# Reshaping a minibinder against a putative pre-16S rRNA nuclease

The target is a putative pre-16S rRNA nuclease from the Patescibacteria group, possibly one domain of the full protein: MKILGIDYGRKKIGLALADTSLGVVEPLLTLPFLGFLKEISGIVSRYEFKKIVIGNPGGLIEKEIFEFGKKIKKETGLEVDFHDETLTTVDAQKVLLQSGKKRKQRQKKEDAIAAALMLESYLEGGVNNV

The starting binder is a helical miniprotein of 80 residues: DEEREAILRRILNIMRQWYEFVKKYILKKMGPKVGKKFKKEFEKLEKELKKAKNIEEARKVYRKFIRRVRRIYRRMLKSQ

Computed backbone of the complex, before any changes:
């Protein structure tokens, strides 16, 4: 079964492919957010994805991610699941201590790696749910 | 059989693609020592995967590699 992993961003979307028969995940693409909803059905068809997983880091972006998931389900007709990516309490405190500085900026092409690592984590913890 | 060999080759190719992504997009942000160490680790695991006799052995090697990738990625995030 092929699962599409999505790392949501307001400007960029990271994509990854999981093949559960092989037990592997690969980074696929980084695409602009603008126009992504027009692209998604073709991507689903091309790779024959059967399920979509969207990373959810929690916090302020969480509602936005849930709304994005609704649009993806409407466009594709596929099951959309969310993977909880919240940092541990210790990691969250480290991020807060650094919040007085500029936030880290991810490079555009790193988004596909982020999507792939999210999807690997989902499969490690959620394999029993499939 | 041929199907098994094709699966093993695909797992190997996916691991190689991972290595190229990490090298190009993550290791550039880290010192050359990290890159050299990661390259040696990848070469060791690539050799182990090429020797895998079945899919489960190859998946174990692949998972070792992904754990190392996740560690480097987390280190990159902490280093800003």
């Amino acid at each position: 079964m092929k699962i599409l992993g999505i790392d949501y961003g307001r400007k960029k979307i990271g994509l990854a492919l999981a093949d559960t028969s092989l037990g592997v995940v690969e980074p696929l693409l980084t695409l602009p957010f603008l126009g992504f909803l027009k692209e998604i059905s073709g991507i689903v068809s091309r790779y024959e994805f059967k399920k979509i997983v969207i990373g959810n880091p929690g916090g302020l972006i969480e509602k936005e991610i849930f709304e994005f998931g609704k649009k993806i389900k409407k466009e594709t007709g596929l099951e959309v699941d969310f993977h909880d990516e919240t940092l541990t309490t210790v990691d969250a405190q480290k991020v807060l201590l650094q919040s007085g500085k500029k936030r880290k900026q991810r490079q555009k092409k790193e988004d596909a790696i982020a999507a792939a690592l999210m999807l690997e984590s989902y499969l490690e913890g959620g394999v029993n749910n499939v | 059989d041929e199907e098994r060999e094709a699966i093993l080759r695909r797992i190997l190719n996916i691991m190689r693609q991972w290595y190229e992504f990490v090298k190009k997009y993550i290791l550039k942000k880290m010192g050359p020592k990290v890159g050299k160490k990661f390259k040696k680790e990848f070469e060791k695991l690539e050799k182990e995967l090429k020797k895998a006799k079945n899919i489960e052995e190859a998946r174990k090697v692949y998972r070792k590699f992904i754990r190392r990738v996740r560690r480097i990625y987390r280190r990159m995030l902490k280093s800003q």

The site pairs a strand with a neighboring helix. The target's Leu22 sits in a loop leading into the strand that carries Val24, Val25, Glu26 and Pro27. Alongside, the helix presents hydrophobic Ile113, Ala116 and Leu117, followed by acidic Glu120 and Glu124. The binder covers this surface with its first and third helices.

The structures here are all computed, so every effect on binding is a prediction rather than a measurement. Each variant is built on the best design so far, the parent, and compared with it.

## K28E

K28E leaves computed binding essentially unchanged. Neither lysine nor glutamate at this helix 1 position keeps hold of the target, which probably explains why reversing the charge matters so little. The parent stays.

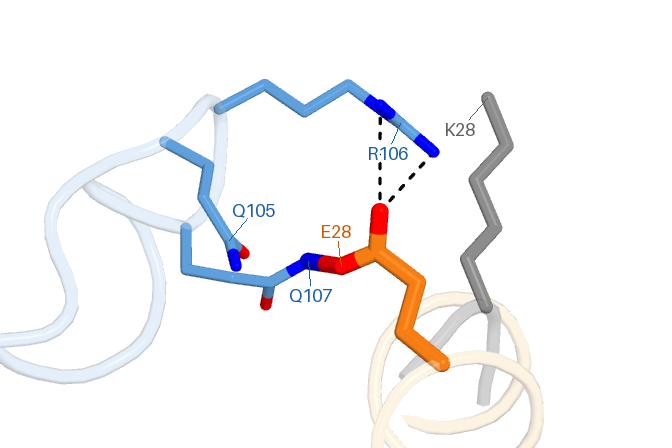
K28E near target Gln105, Arg106 and Gln107, with the old side chain in gray, the new one in orange and target residues in blue. Here and below, any dashes link polar atoms that lie close in one sampled model; the text counts only contacts that most of the models share.

## I11V + W18K

This pair is expected to reduce affinity sharply, and is dropped. In the parent's first helix, Ile11 rests on target Val24, while Trp18 hydrogen-bonds to the backbone of Val25 and lies against Pro27, Ala116 and Leu117. The variant cannot be placed reliably on the target. A charged, flexible lysine seems ill suited to that hydrophobic patch, though shortening Ile11 may also contribute.

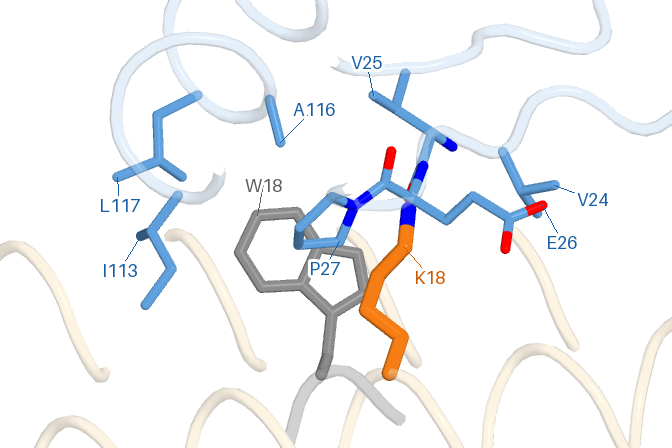
W18K overlaid on the parent's pose, among target Val25, Pro27, Ala116 and Leu117.

## Q80T

With Q80T, predicted affinity stays about level. This is the binder's last residue, outside the helices, and neither polar side chain engages the target consistently. The swap is not kept.

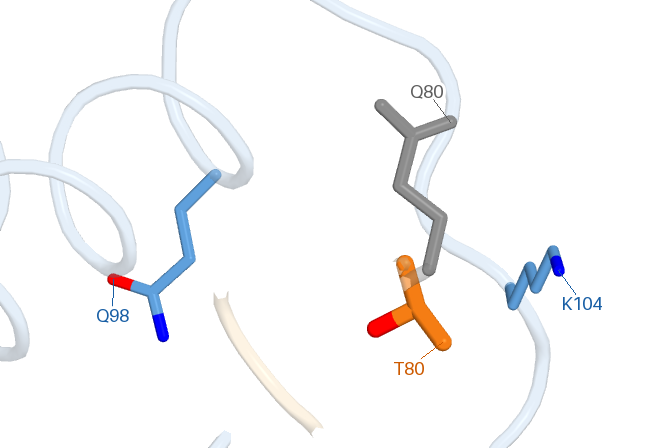
Q80T near target Gln98 and Lys104.

## W18E + Y25D

Computed binding goes down steeply with W18E + Y25D. Helix 1 gives up both Trp18 and Tyr25, whose ring lies against target Lys109 and Ile113, and no dependable binding pose remains. Burying carboxylates against a largely nonpolar surface is probably costly, but the two effects cannot be separated. The parent is retained.

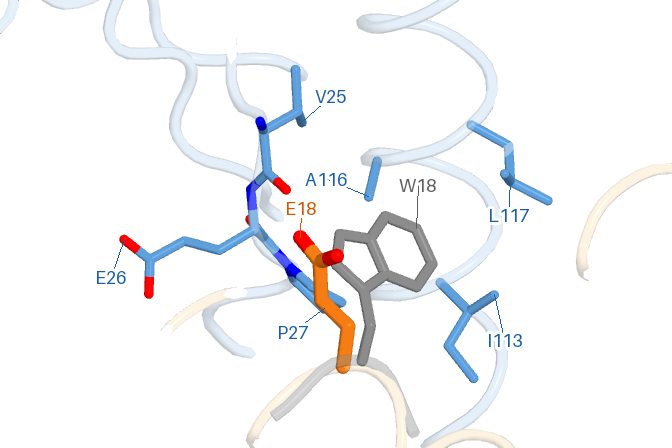
W18E overlaid on the parent's pose, beside target Val25, Pro27, Ile113 and Leu117.

## K29L + Y62P

K29L + Y62P is a far poorer predicted binder and is discarded. In the parent, Lys29 forms a salt bridge with target Glu110. Tyr62, in helix 3, leans on Val24 and Glu120 and hydrogen-bonds to both Glu120 and the Val25 backbone. The variant's placement is uncertain. Leucine cannot form the salt bridge, while proline lacks tyrosine's reach and hydroxyl and may also distort the helix.

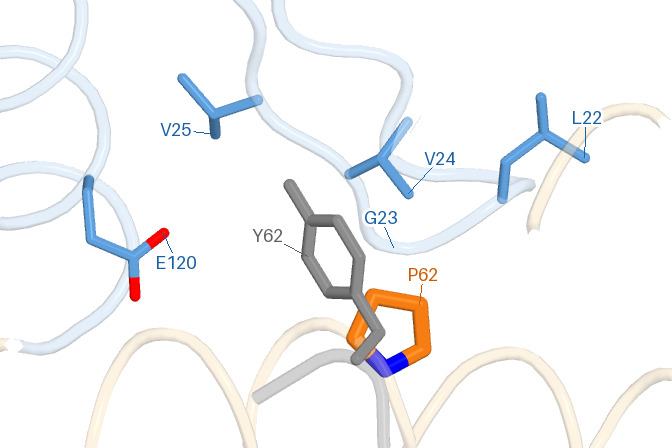
Y62P with target Val24, Val25 and Glu120.

## Y62Q + R70Y

Together, these helix 3 swaps are predicted to destabilize the complex severely, so neither is kept. They remove the Tyr62 ring and the charge that pairs Arg70 with target Glu124, and the model finds no convincing pose. Glutamine suits a helix and can hydrogen-bond, so the result hints that those properties are not enough at position 62, although losing Arg70 clouds that reading.

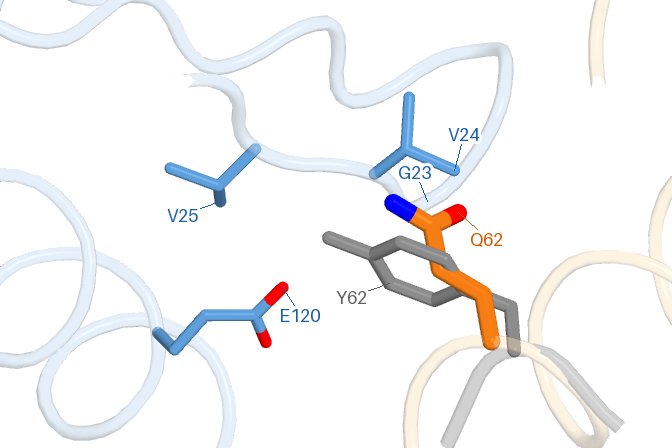
Y62Q overlaid on the parent's pose, next to target Val24, Val25 and Glu120.

## I66K + L77E

I66K + L77E is expected to reduce affinity greatly. In the parent's third helix, Ile66 sits against target Glu120, and Leu77 has no lasting contact with the target. Lysine might seem a natural partner for Glu120, yet the variant has no trustworthy pose. Charging these hydrophobic positions may disturb the interface or the binder's own packing. The parent stands.

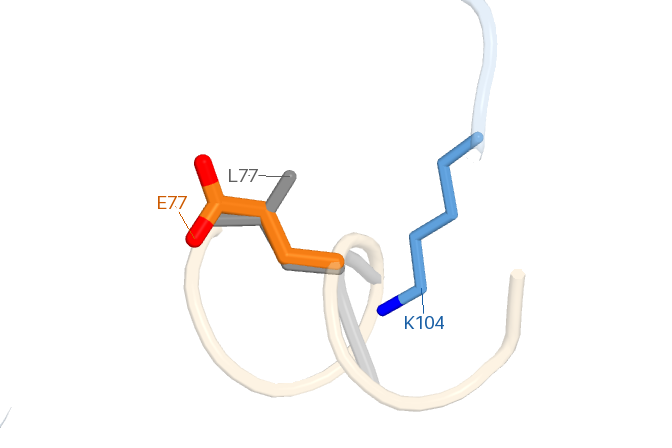
L77E overlaid on the parent's pose, near target Lys104.

## I7Q

I7Q is expected to enhance affinity, and the variant becomes the parent. Position 7, early in helix 1, touches target Leu22 both before and after the swap, so the contacts do not explain the gain. One possibility is that glutamine suits the edge of the interface, with its methylenes against the leucine and its amide toward water.

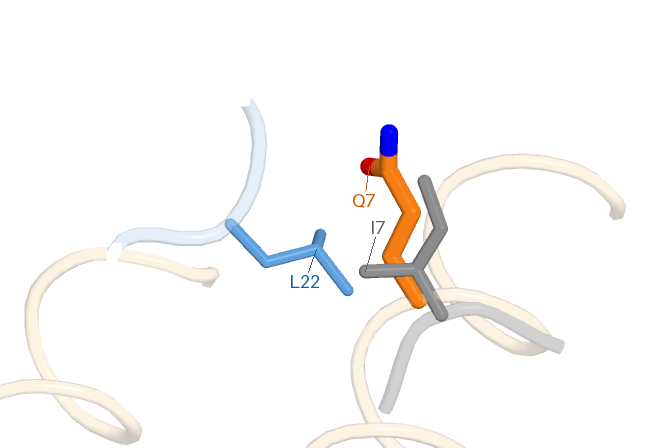
I7Q beside target Leu22.

## W18T + R70L

Computed binding goes down a long way with W18T + R70L, and the pair is rejected. Thr18 still reaches target Pro27, but loses tryptophan's hydrogen bond to Val25 and its contacts with Ala116 and Leu117. Leu70 settles against Leu117, giving up the salt bridge with Glu124. The binder's Tyr62 also lets go of Glu120. The grip on the target helix appears to loosen broadly, and either swap could be responsible.

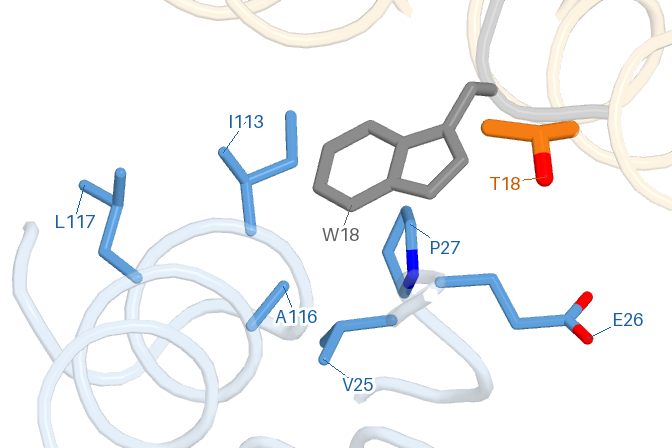
W18T among target Val25, Pro27, Ala116 and Leu117.

## I14L + K29Y

This variant is a poorer predicted binder than the parent, which remains in place. Like isoleucine, Leu14 lies across target Val24 and Glu26. Lys29 has no persistent partner in this parent, whereas Tyr29 hydrogen-bonds to the backbone of target Gln107 and touches Lys108. Meanwhile, the binder's Ile26 loses target Ile113. The new peripheral contacts may come at the expense of hydrophobic packing, or leucine's shape may fit the strand less well.

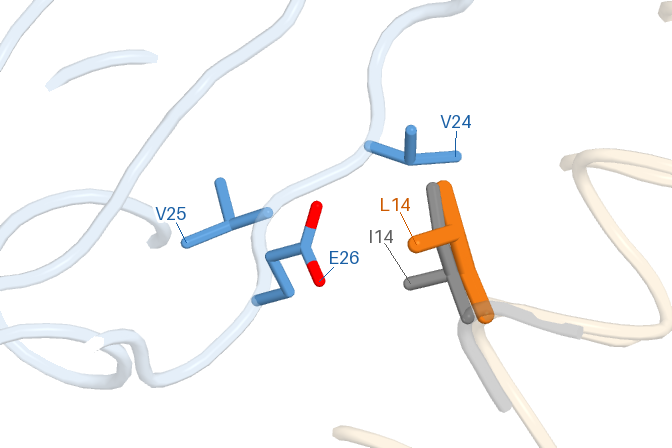
I14L over target Val24, Val25 and Glu26.

## Q7I + R70Q

Q7I + R70Q is predicted to destabilize the complex and is set aside. Ile7 still meets target Leu22, but restoring it undoes an earlier gain and likely accounts for some of the loss. Gln70 only grazes Leu117 and Glu120, with no salt bridge to Glu124. Elsewhere, the binder's Tyr25 gains contact with target Ile113 as Tyr73 loses it, and Tyr62 no longer rests against Glu120.

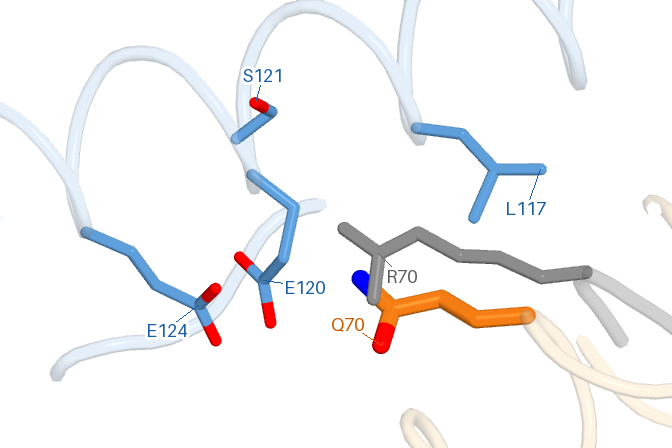
R70Q with target Leu117, Glu120, Ser121 and Glu124.

## K78A

K78A makes no appreciable difference to computed binding. Lys78, near the end of helix 3, merely brushes target Val95, and alanine loses that contact. The lysine appears to contribute little, and the parent is unchanged.

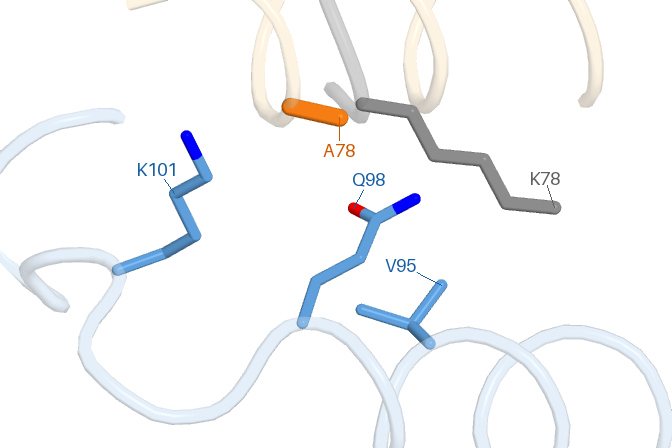
K78A near target Val95, Gln98 and Lys101.

## I11R

On its own, I11R is expected to reduce affinity drastically. The parent's Ile11 nestles against target Leu22 and Val24, but with arginine there the binder has no reliable pose. A long, charged side chain probably cannot fit against these nonpolar residues without crowding them or shedding water at a high cost. Isoleucine stays.

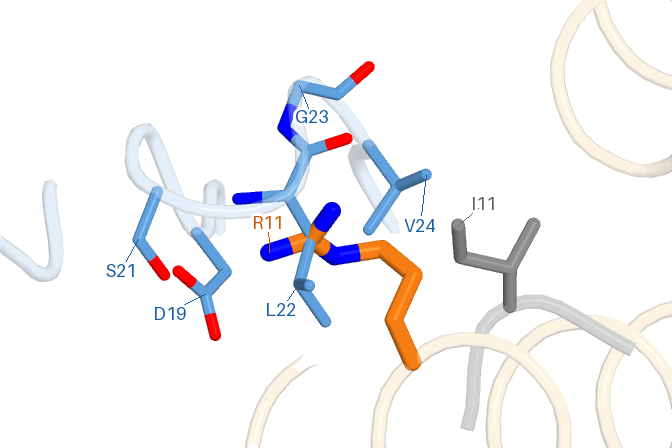
I11R overlaid on the parent's pose, by target Leu22, Gly23 and Val24.

## F21W + Q80V

F21W + Q80V is predicted to stabilize the complex, and both swaps are carried forward. In helix 1, Trp21 keeps phenylalanine's contacts with target Pro27 and Ile113 and extends to Leu28 and Ala112. At the terminus, Gln80 only skims Lys101, whereas Val80 lies against Lys104, Gln105 and Lys108. The larger ring plausibly fills more of the space between strand and helix, but either swap could supply the gain.

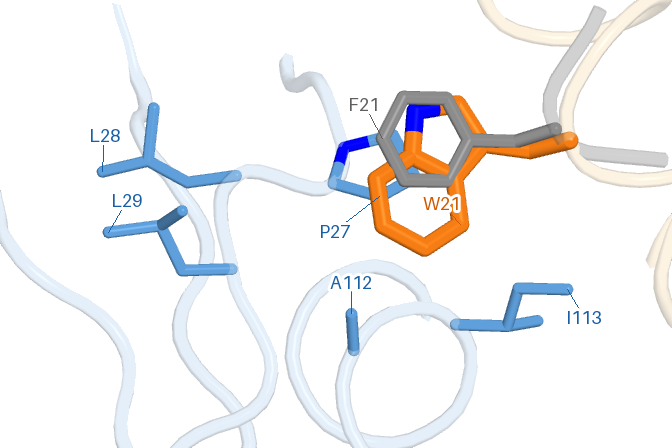
F21W among target Pro27, Leu28, Leu29, Ala112 and Ile113.

## Y73H

Y73H gives a much poorer predicted binder and is not adopted. His73, in helix 3, touches target Ile113 and Leu117 just as tyrosine does, but the smaller, more polar ring probably covers them less well. Contacts also disappear elsewhere: the binder's Tyr25 leaves Glu110, Lys29 loses a hydrogen bond to the Lys108 backbone, and Val80 leaves Lys104. That spread suggests tyrosine helps seat this whole end of the binder.

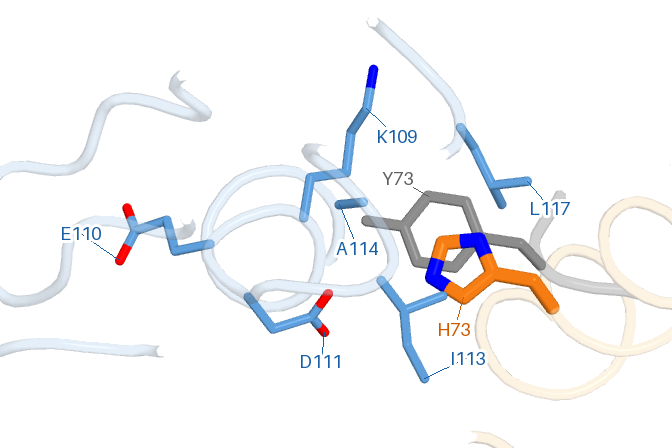
Y73H beside target Ile113, Ala114 and Leu117.

## I14V + Q17N

Computed binding goes up with I14V + Q17N, making this the new parent. Val14 preserves the contacts with target Val24 and Glu26. A turn further along helix 1, Gln17 has no regular partner, but the shorter Asn17 hydrogen-bonds to Glu26 and the Pro27 backbone. The binder's Trp18 now also touches Glu26 and Trp21 reaches Leu29, while Val80 loses its contacts. The smaller side chains may let the helix fit the strand more closely, though neither is tested alone.

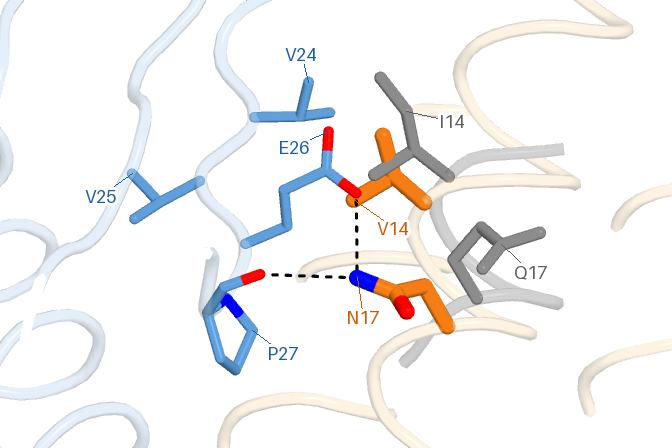
I14V and Q17N along target Val24, Val25, Glu26 and Pro27.

## I66L + K78G

Predicted affinity holds roughly steady with I66L + K78G. Leu66 keeps the contact with target Glu120, and position 78 trades a glancing touch on Val95 for one on Ser99. The binder's Arg70 gains packing and a backbone hydrogen bond at Leu117, while Tyr62 loses Glu120 and Arg59 no longer rests on Leu22. These shifts may offset one another, and the parent is kept.

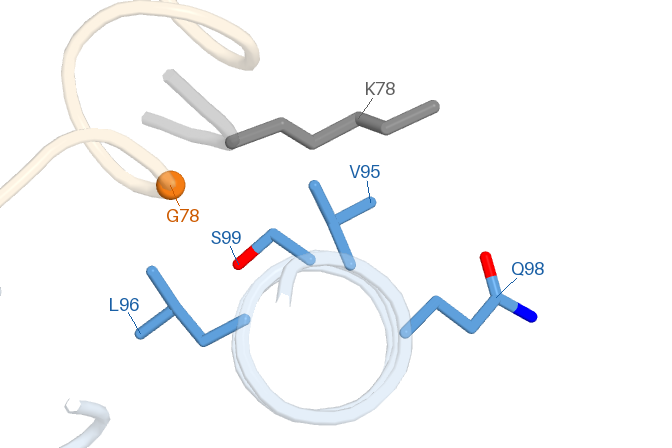
K78G near target Val95, Gln98 and Ser99.

## The resulting design

The best design carries I7Q + I14V + Q17N + F21W + Q80V. It is a far better predicted binder than the starting design, and its interface is modeled with confidence.

Its sequence is: DEEREAQLRRILNVMRNWYEWVKKYILKKMGPKVGKKFKKEFEKLEKELKKAKNIEEARKVYRKFIRRVRRIYRRMLKSV

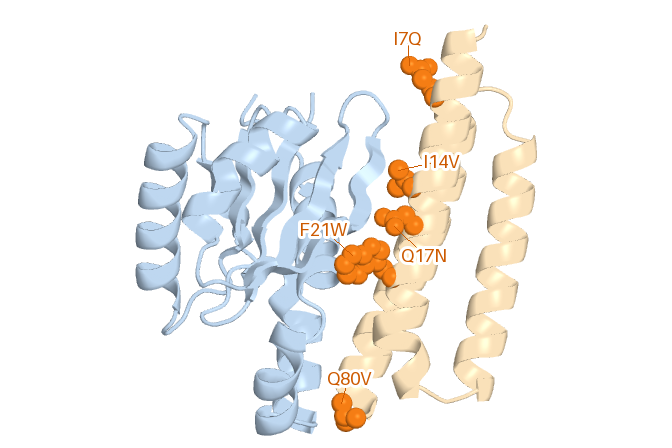
The final complex, with the target in pale blue, the binder in pale orange and side chains that differ from the start as orange spheres.

## What this target wants

The predictions favor hydrophobic and aromatic cover across the target's strand and helix. The clearest single-swap evidence supports the binder's Ile11 against Leu22 and Val24, and Tyr73 against Ile113 and Leu117. Trp18 and Tyr62 combine broad rings with hydrogen bonds to the Val25 backbone. Every variant replacing either suffers a large predicted loss, though always with a second swap present. Tryptophan at 21 reaches from Pro27 across to Ile113 and belongs to a favored pair.

Around that core, the models favor glutamine at 7, and a compact valine at 14 together with asparagine at 17, which bonds to the target strand. On helix 3, position 66 appears to accept isoleucine or leucine. Arg70 is worth keeping opposite target Glu124, although its contribution is never isolated. The final model also pairs the binder's Arg74 with Asp91, and Arg59 with the backbone of Ser21 and Leu22.

The predictions argue against charge at 11 and histidine at 73 and, from paired swaps, against charged or small residues at 18, proline or glutamine at 62, and charges at 25, 66 and 77. Binder positions 28, 78 and 80 have little lasting contact with the target and look the most forgiving.